User: What surface does the binder cover on this target, a PHP domain-containing protein from Mycoplasmatota?

Target: MSKVYIDLHIHSQDSNNTGSTISNHSDLQMLQKLVSNHVRVACFADHDNLFIDSYNRRNKIIEQNGYNLTLLPGCEINLFNGSKSAQAILVFKPDQDLIKIKKMVNKNKLTYRDVFTKFSEFDFMIFPHTGKGKDIINPNELNQCYITGFDSSNPKSRNLKKAMQLYPWVSDVYFSDVHNWNKYPFDNNNYRTAIEWDENLNNANSIYEYLKKTFSDKTKIYKY

Starting binder, a 64-residue minibinder: MSSESRTRIVFLKDENGEFQPYEIDLDSPEGRELVRLARAVSQAPNDPEKEAALDAYERRLLAQ

Structure prediction before any mutation:
């Protein structure tokens, strides 16, 4: 069974004006970089918003060019972490009311419990930043929430090690957090995440369910 | 179209204060009650009665 790369933490120019600067690359250029780097599933987790129009536009480009690439809708949200800021990636199952979800996503900081309760009617995956730059969530504040994986850039991080001690069934995952697409896939991360791929998967909803199941078993997560 | 399954793994606090994975269908009566209690704590974060009610419910779920 072949392995494919998964990158659920990428940025486009939709994240401009949120305190980040993203390289000037078109949708086609970004999608081509994903395909050429063997990414099978990606999420443009832009800041503070669910960019539905961009999601649909990029899916059309993928279809028109016959790329073997699936996009999932998602965003990067802000969390409280005691006196520090922290972030998490939300990835939603595509066959839900995305317009309703979009109305609930904004720049306001949420506790991890607030995220669980706010989005409880929707099917989503969540990846808190753990051992990723300065955006560190306190592992003791992750209680009572679904955790799909720890979005990390440093497998030796003390905070990541503490989080995995508290939640030993949860895997660390390495998503690019790309801002400068000229450096893709290694802009803000020196590691990548791969999984075994089922070649019969052919639509975004079944792929979402496959990822959710796969991330629930950390022995199926490969780090390169 | 909504998902046919809203089952997910949540992390509930046991009697020792340790987090345990618990698989729950959020559309079930159990899931709706968990969300209701969690929301009450979220809306009143300094209310020890609401925190205690949530903790007790989580322990009850884990004891099943």
């Amino acid at each position: 069974m072949s392995k494919v790369y998964i990158d659920l933490h990428i940025h486009s120019q939709d994240s401009n004006n949120t305190g980040s600067t993203i390289s000037n690359h078109s949708d086609l250029q970004m999608l081509q970089k994903l395909v050429s780097n063997h990414v099978r599933v990606a999420c443009f987790a832009d800041h503070d918003n669910l960019f539905i129009d961009s999601y649909n536009r990029r899916n059309k480009i993928i279809e028109q060019n016959g790329y073997n690439l699936t996009l999932l809708p998602g965003c990067e949200i802000n969390l409280f972490n005691g006196s520090k800021s922290a972030q998490a990636i939300l990835v939603f199952k595509p066959d839900q009311d995305l317009i309703k979800i979009k109305k609930m996503v904004n720049k306001n900081k949420l506790t991890y419990r607030d995220v669980f309760t706010k989005f409880s009617e929707f099917d989503f995956m969540i990846f808190p930043h753990t051992g990723k730059g300065k955006d560190i969530i306190n592992p003791n504040e992750l209680n009572q929430c679904y955790i799909t994986g720890f979005d990390s850039s440093n497998p030796k991080s003390r905070n990541l090690k503490k989080a995995m001690q508290l939640y030993p069934w949860v895997s660390d995952v390495y998503f690019s957090d790309v801002h400068n697409w000229n450096k893709y896939p290694f802009d803000n991360n020196n590691y990548r995440t791969a999984i075994e791929w089922d070649e019969n998967l052919n639509n975004a909803n079944s792929i979402y369910e496959y990822l959710k199941k796969t991330f629930s078993d950390k022995t199926k997560i490969y780090k390169y | 179209m909504s998902s046919e399954s809203r089952t997910r793994i949540v992390f509930l606090k046991d009697e020792n204060g340790e987090f345990q994975p618990y698989e729950i269908d959020l559309d079930s009566p159990e899931g709706r009650e968990l969300v209701r209690l969690a929301r009450a704590v979220s809306q009143a974060p300094n209310d020890p009665e609401k925190e205690a009610a949530l903790d007790a419910y989580e322990r009850r779920l884990l004891a099943q």

Reply: The site in question spans helices and adjoining loops, mixing aromatic side chains such as F116, Y146, Y167 and W169 with polar ones such as Q144 and charged ones such as R113 and K212. All structures and outcomes here are computed, and none has been checked by experiment. Each mutant is compared with the reference, meaning the best design so far.

User: What does L34H/S42D/E58D do to the starting binder?

Reply: Binder L34 and S42 lie in the first helix and E58 in the second. The start has no reliable pose, so their contacts are unknown. The combination is predicted to be deleterious. This mutant cannot be placed reliably either, leaving no contacts to explain the result, and the start remains the reference.

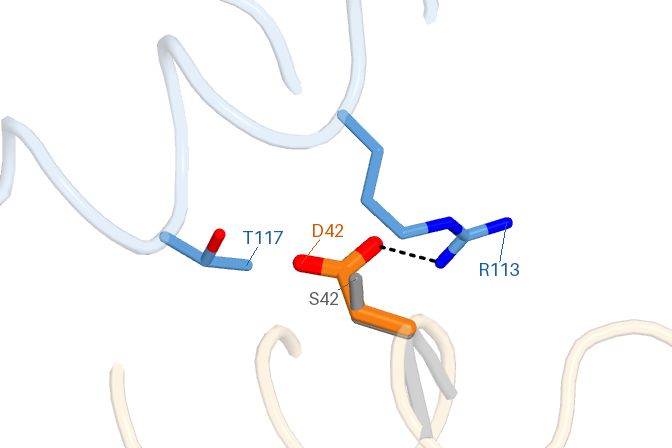
S42D near target R113 and T117, with the old binder overlaid on the new pose, the old side chain gray, the new one orange and target residues blue. These views use one predicted model apiece and draw its polar contacts as dashes; only those that persist from model to model count as bonds in the text.

User: What about F19P, in the binder's second strand?

Reply: F19 likewise has no assignable partner. Proline here is predicted to be strongly beneficial, and this mutant becomes the reference. The binder now takes a defined pose, with P19 against target Y167. Proline restricts the backbone and stacks well on aromatic rings, either of which may help.

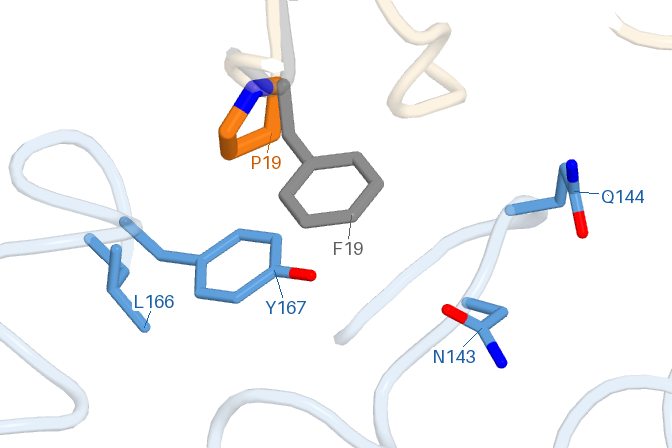
F19P with target N143, Q144, L166 and Y167.

User: How does F11K fare in the first strand?

Reply: Binder F11 forms a backbone-to-backbone hydrogen bond with target C145, while its ring rests among Y146, I147, Y167, W169 and V170. The change is predicted to be strongly deleterious, and the pose becomes uncertain. Such nonpolar surroundings probably offer little compensation for burying a charge.

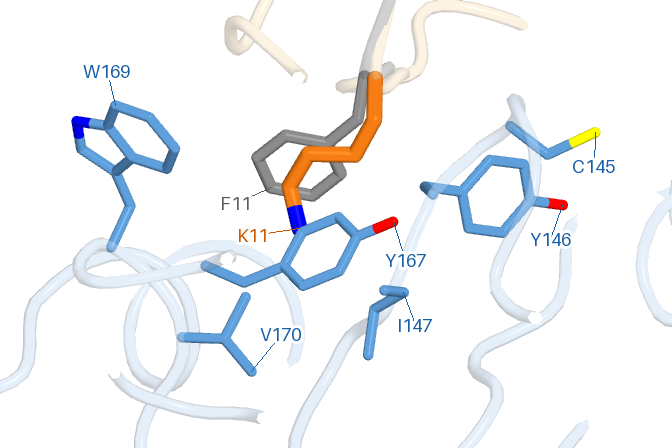
F11K overlaid on the reference pose, with target C145, Y146, I147, Y167, W169 and V170.

User: And V10W, next door?

Reply: Binder V10 sits against target C145 and Y146. Tryptophan is predicted to be highly deleterious, with no dependable placement of the binder. Its large ring may not fit where the strand runs so close to the target.

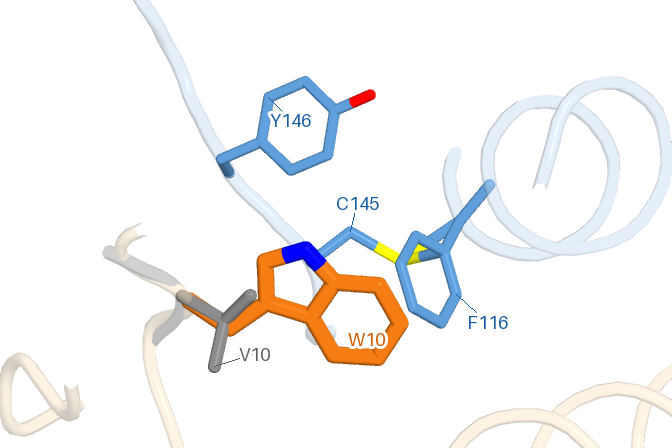
V10W overlaid on the reference pose, with target F116, C145 and Y146.

User: What happens with Q20M?

Reply: Q20, in the binder's second strand, only grazes target W169. The prediction is strongly deleterious, and the defined pose disappears. So light a contact does not explain so large an effect.

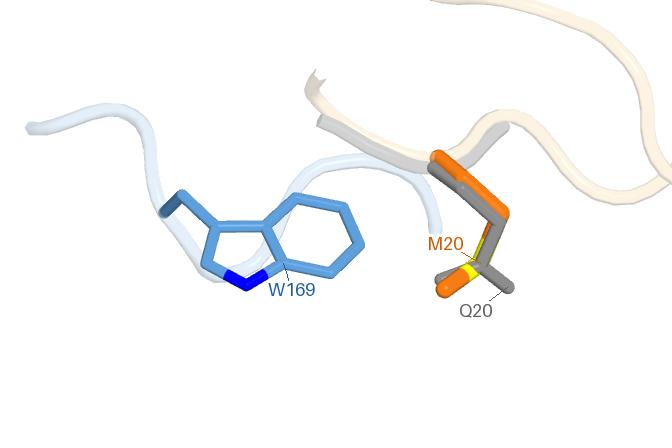
Q20M overlaid on the reference pose, beside target W169.

User: What does reversing a charge with E58K do?

Reply: From the second helix, binder E58 lies against target Q144 and hydrogen bonds to it. The reversal is predicted to be severely deleterious, leaving no trustworthy pose. A carboxylate can accept a hydrogen bond from glutamine's amide and lysine cannot, which may contribute.

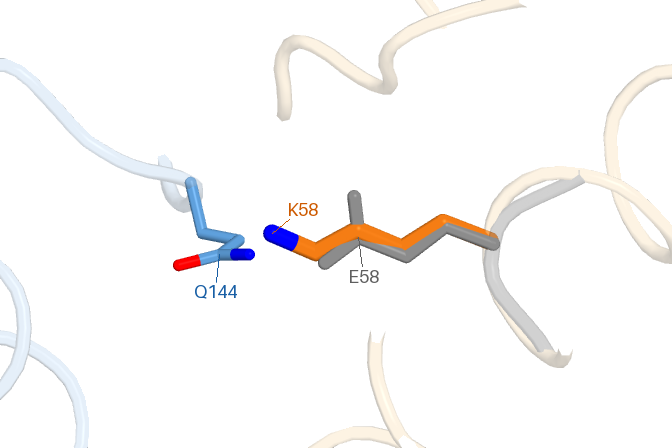
E58K overlaid on the reference pose, beside target Q144.

User: And E58Q at the same position?

Reply: This swaps the carboxylate bonded to Q144 for an amide of similar size. It too is predicted to be strongly deleterious. Q58 still touches Q144, but the hydrogen bond is gone, as are the contacts of binder F11 with target Y146 and binder V41 with target R113. Both substitutions suggest that an acidic group matters here.

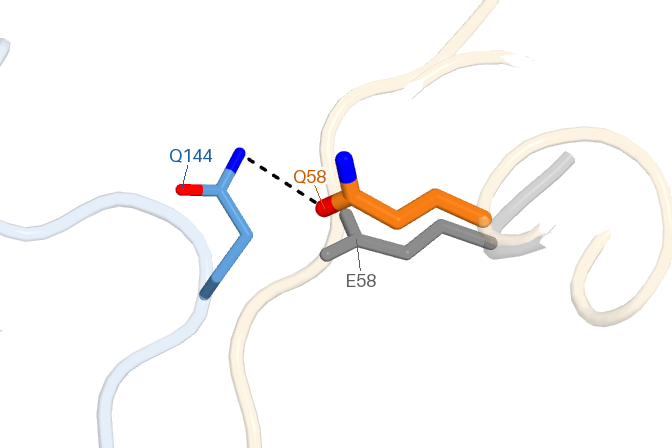
E58Q with target Q144.

User: What about L54A, a helical turn away?

Reply: Binder L54 also leans on target Q144. Shortening it is predicted to be deleterious. Alanine makes no consistent contact with the target, so leucine's reach probably helps hold this helix against Q144.

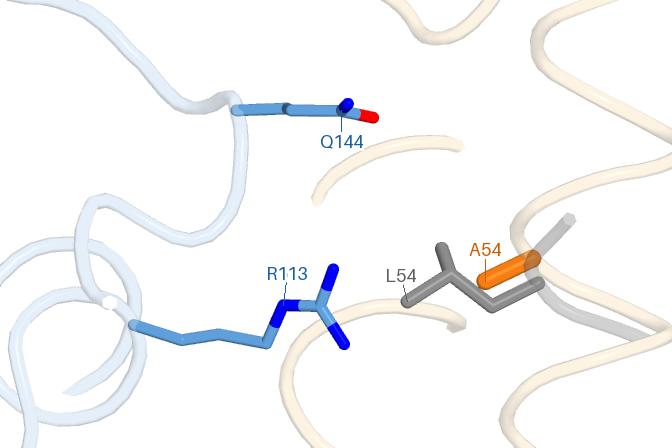
L54A with target R113 and Q144.

User: How does L34E turn out?

Reply: L34, in the binder's first helix, just brushes target F116. Glutamate is predicted to be strongly deleterious, and the binder has no clear position. A charge beside an aromatic patch could be costly, or leucine may support the binder's own fold. The faint contact does not settle it.

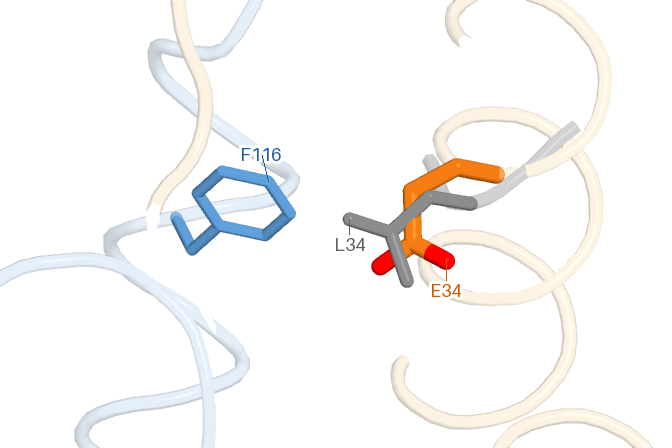
L34E overlaid on the reference pose, beside target F116.

User: And I9V?

Reply: Binder I9, in the first strand, has only marginal contact with target Y146. The change is predicted to be neutral, so the reference stays. Valine keeps that light touch and the branched shape that suits a strand, suggesting that the extra carbon adds little.

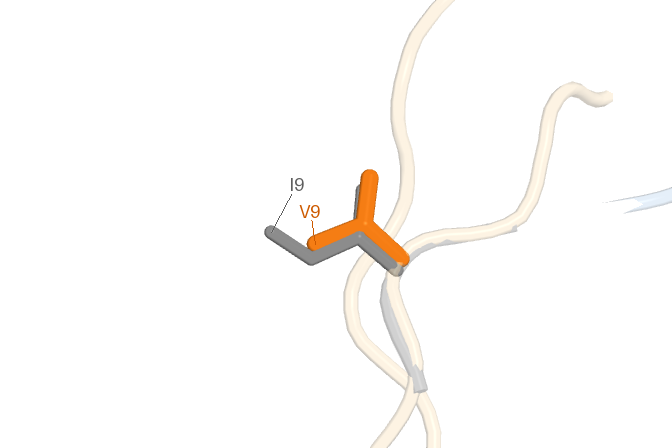
I9V, with no target residue close enough to be drawn.

User: What do R6H/F11W/R39S do together?

Reply: Binder R6, in a loop, hydrogen bonds to the backbone of target S120, E121 and F122. F11 occupies the nonpolar patch by Y167 and W169. R39, in the first helix, bonds to target S120 and the backbone of T117. Together the changes are predicted to be strongly deleterious, with no reliable pose. Lost arginine bonds or crowding by tryptophan could be responsible, but their effects cannot be separated.

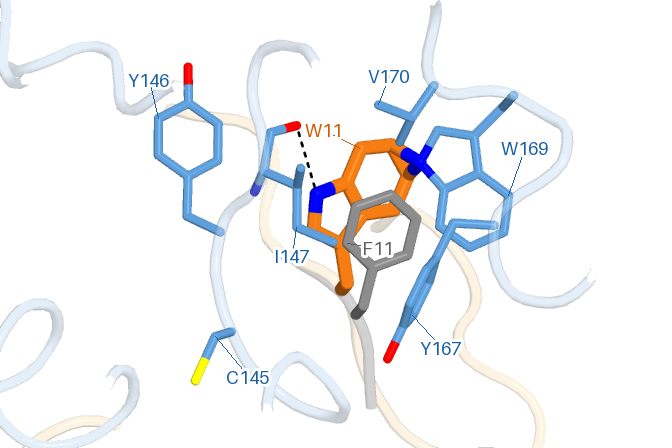
F11W with target C145, Y146, I147, Y167, W169 and V170.

User: What about A38G/S42M/L54K?

Reply: In the binder's helices, A38 nestles against target R113 and F116, S42 hydrogen bonds to D114, and L54 touches Q144. A strongly deleterious effect is predicted, and the pose is again unresolved. Glycine can loosen a helix, methionine lacks serine's hydroxyl, and lysine puts charge at a packing position, though no one change can be blamed.

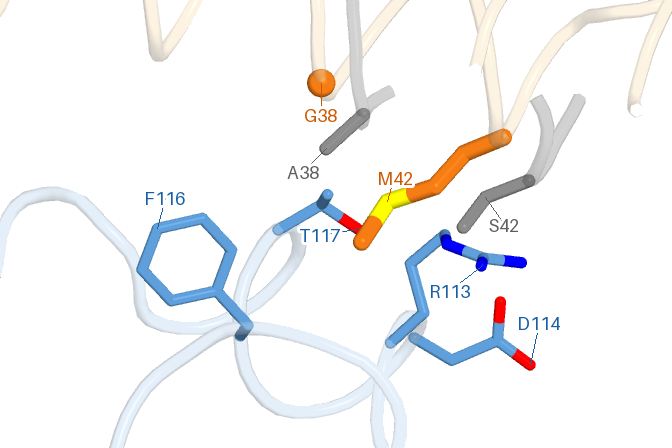
S42M and A38G overlaid on the reference pose, with target R113, D114, F116 and T117.

User: And A38Y alone?

Reply: This replaces the methyl group facing target R113 and F116 with a ring. It is predicted to be deleterious. Y38 keeps both partners, reaches T117 and Q144, and hydrogen bonds to the Q144 backbone. Binder K13 and D55 also gain contact with Q144. However, binder F11, V35 and V41 lose their contacts with target Y146, F116 and R113, respectively. The ring seems to gain its own contacts by displacing the surrounding interface.

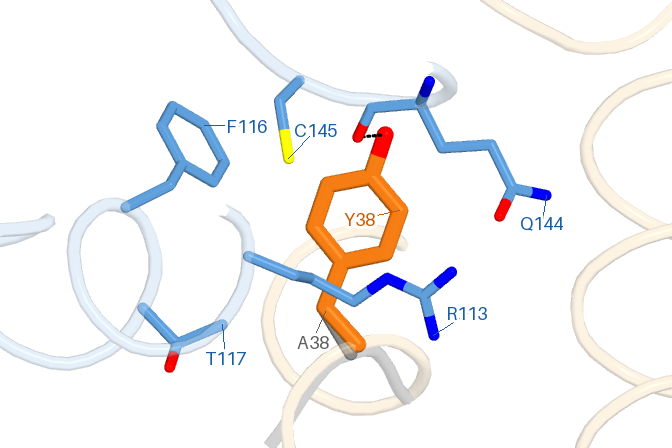
A38Y with target R113, F116, T117, Q144 and C145.

User: What does R8N do in the first strand?

Reply: Binder R8 forms a salt bridge with target D123 and rests on Y146, but also lies near the positive K212. Asparagine is predicted to be beneficial and is carried into the reference. N8 keeps the Y146 contact, while binder R6 gains packing with target F122 and D123, and binder S42 with R113. Relief of repulsion from K212, along with this repacking, may outweigh the lost salt bridge.

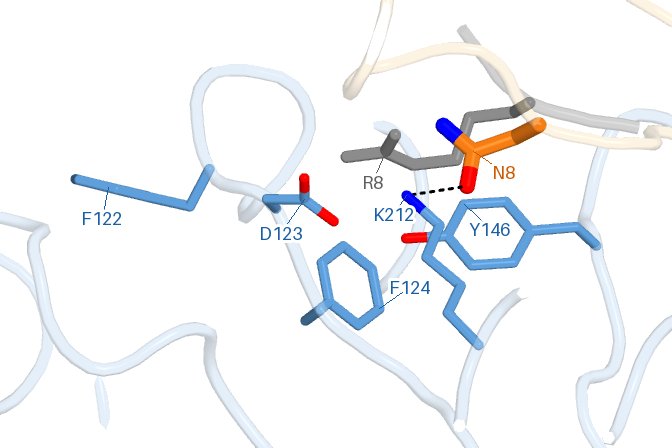
R8N with target F122, D123, F124, Y146 and K212.

User: How does F11Y compare with that reference?

Reply: Binder F11 now pairs its backbone with target Q144 and C145, with its ring against I147, Y167, W169 and V170. Adding a hydroxyl is predicted to be strongly deleterious, and no convincing pose remains. The site may lack both room and a bonding partner for that polar tip.

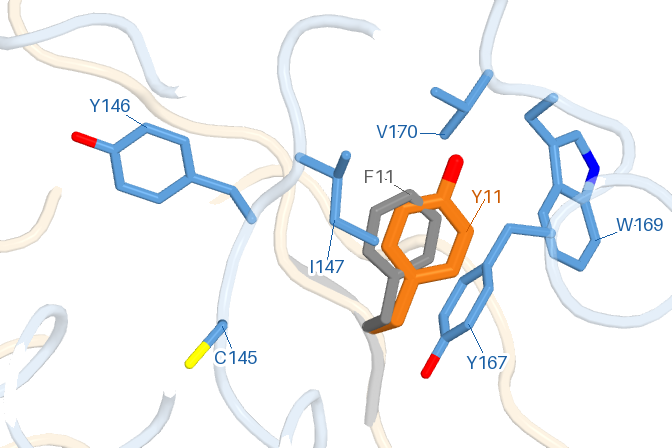
F11Y overlaid on the reference pose, with target C145, Y146, I147, Y167, W169 and V170.

User: What about S5K/D55N/E58D?

Reply: Binder S5, in a loop, and D55, in the second helix, have no persistent target contact, while E58 touches and bonds to Q144. The set is predicted to be beneficial, and all three changes enter the reference. K5 stays clear of the target, but both N55 and D58 hydrogen bond to Q144. Binder V10 gains contact with target F116 and binder K13 with Q144, while S42 loses its packing on R113.

Extra bonding to Q144, with an acid retained at 58, is a plausible reason. No single change earns the credit, and E58D was also part of the deleterious L34H/S42D/E58D.

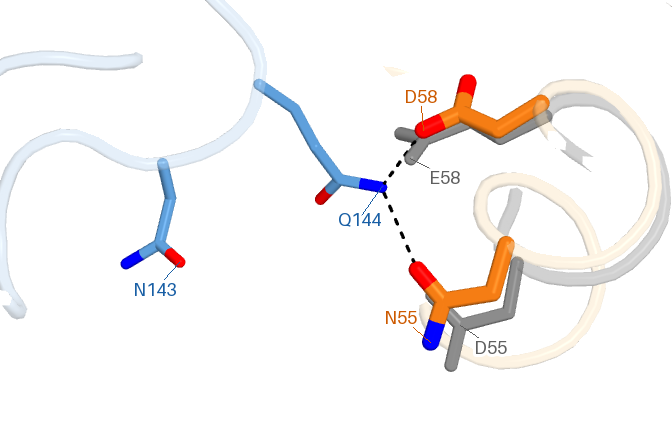
E58D and D55N with target N143 and Q144.

User: And F11A?

Reply: In this reference, binder F11 bonds through its backbone to target C145 and contacts I147, Y167, W169 and V170. Removing the ring is predicted to be beneficial, making this the new reference. A11 pairs with the backbone of both Q144 and C145 and still touches Y167 and W169. Binder N8 gains a hydrogen bond to target K212, I9 meets W169, and P19 meets N143. Binder T7 loses its backbone bond to K212, and V10 its contact with F116.

A small side chain may let the strand settle more snugly. That fits a tight, nonpolar site that tolerates phenylalanine but disfavors charge or further bulk.

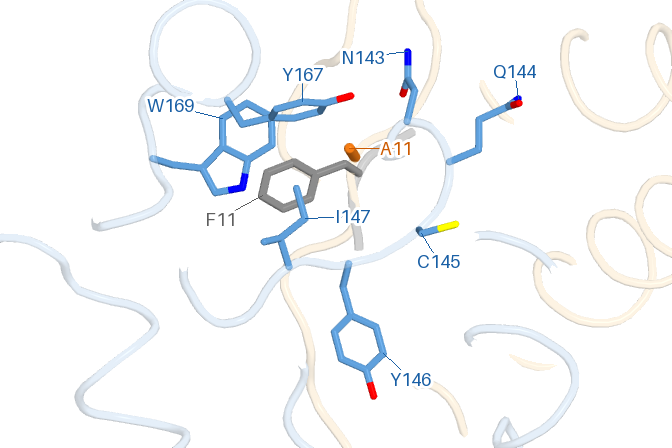
F11A with target N143, Q144, C145, Y146, I147, Y167 and W169.

User: Which design is best overall, and what does this target want from a binder?

Reply: The best carries S5K/R8N/F11A/F19P/D55N/E58D. It is predicted to be far better than the start, with a confidently modelled interface.

Final binder: MSSEKRTNIVALKDENGEPQPYEIDLDSPEGRELVRLARAVSQAPNDPEKEAALNAYDRRLLAQ

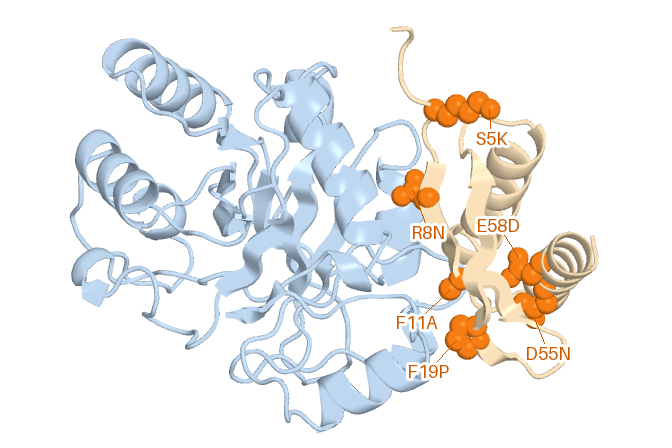
The whole final complex, with the target pale blue, the binder pale orange and side chains that differ from the start as orange spheres.

The predictions favor a binder strand paired with the backbone of target Q144 and C145. It needs compact side chains: valine at binder position 10, alanine at 11, and neutral asparagine at 8 near target K212. Proline at binder 19 suits the surface formed by L166 and Y167. Around target Q144, the predictions favor leucine at binder 54 and an acid at 58, with N55 as another hydrogen-bonding partner.

The first helix meets target F116 with nonpolar V35 and small A38. Binder R6, R39 and S42 supply hydrogen bonds along the target stretch from D114 to F122, although none was tested alone.

The changes to avoid, by these predictions, are large rings at binder 10 and 38, lysine or tyrosine at 11, shortening 54, and losing the acid at 58. L34 and Q20 are also worth keeping, since the substitutions tried there are predicted to be costly despite their slight contact with the target.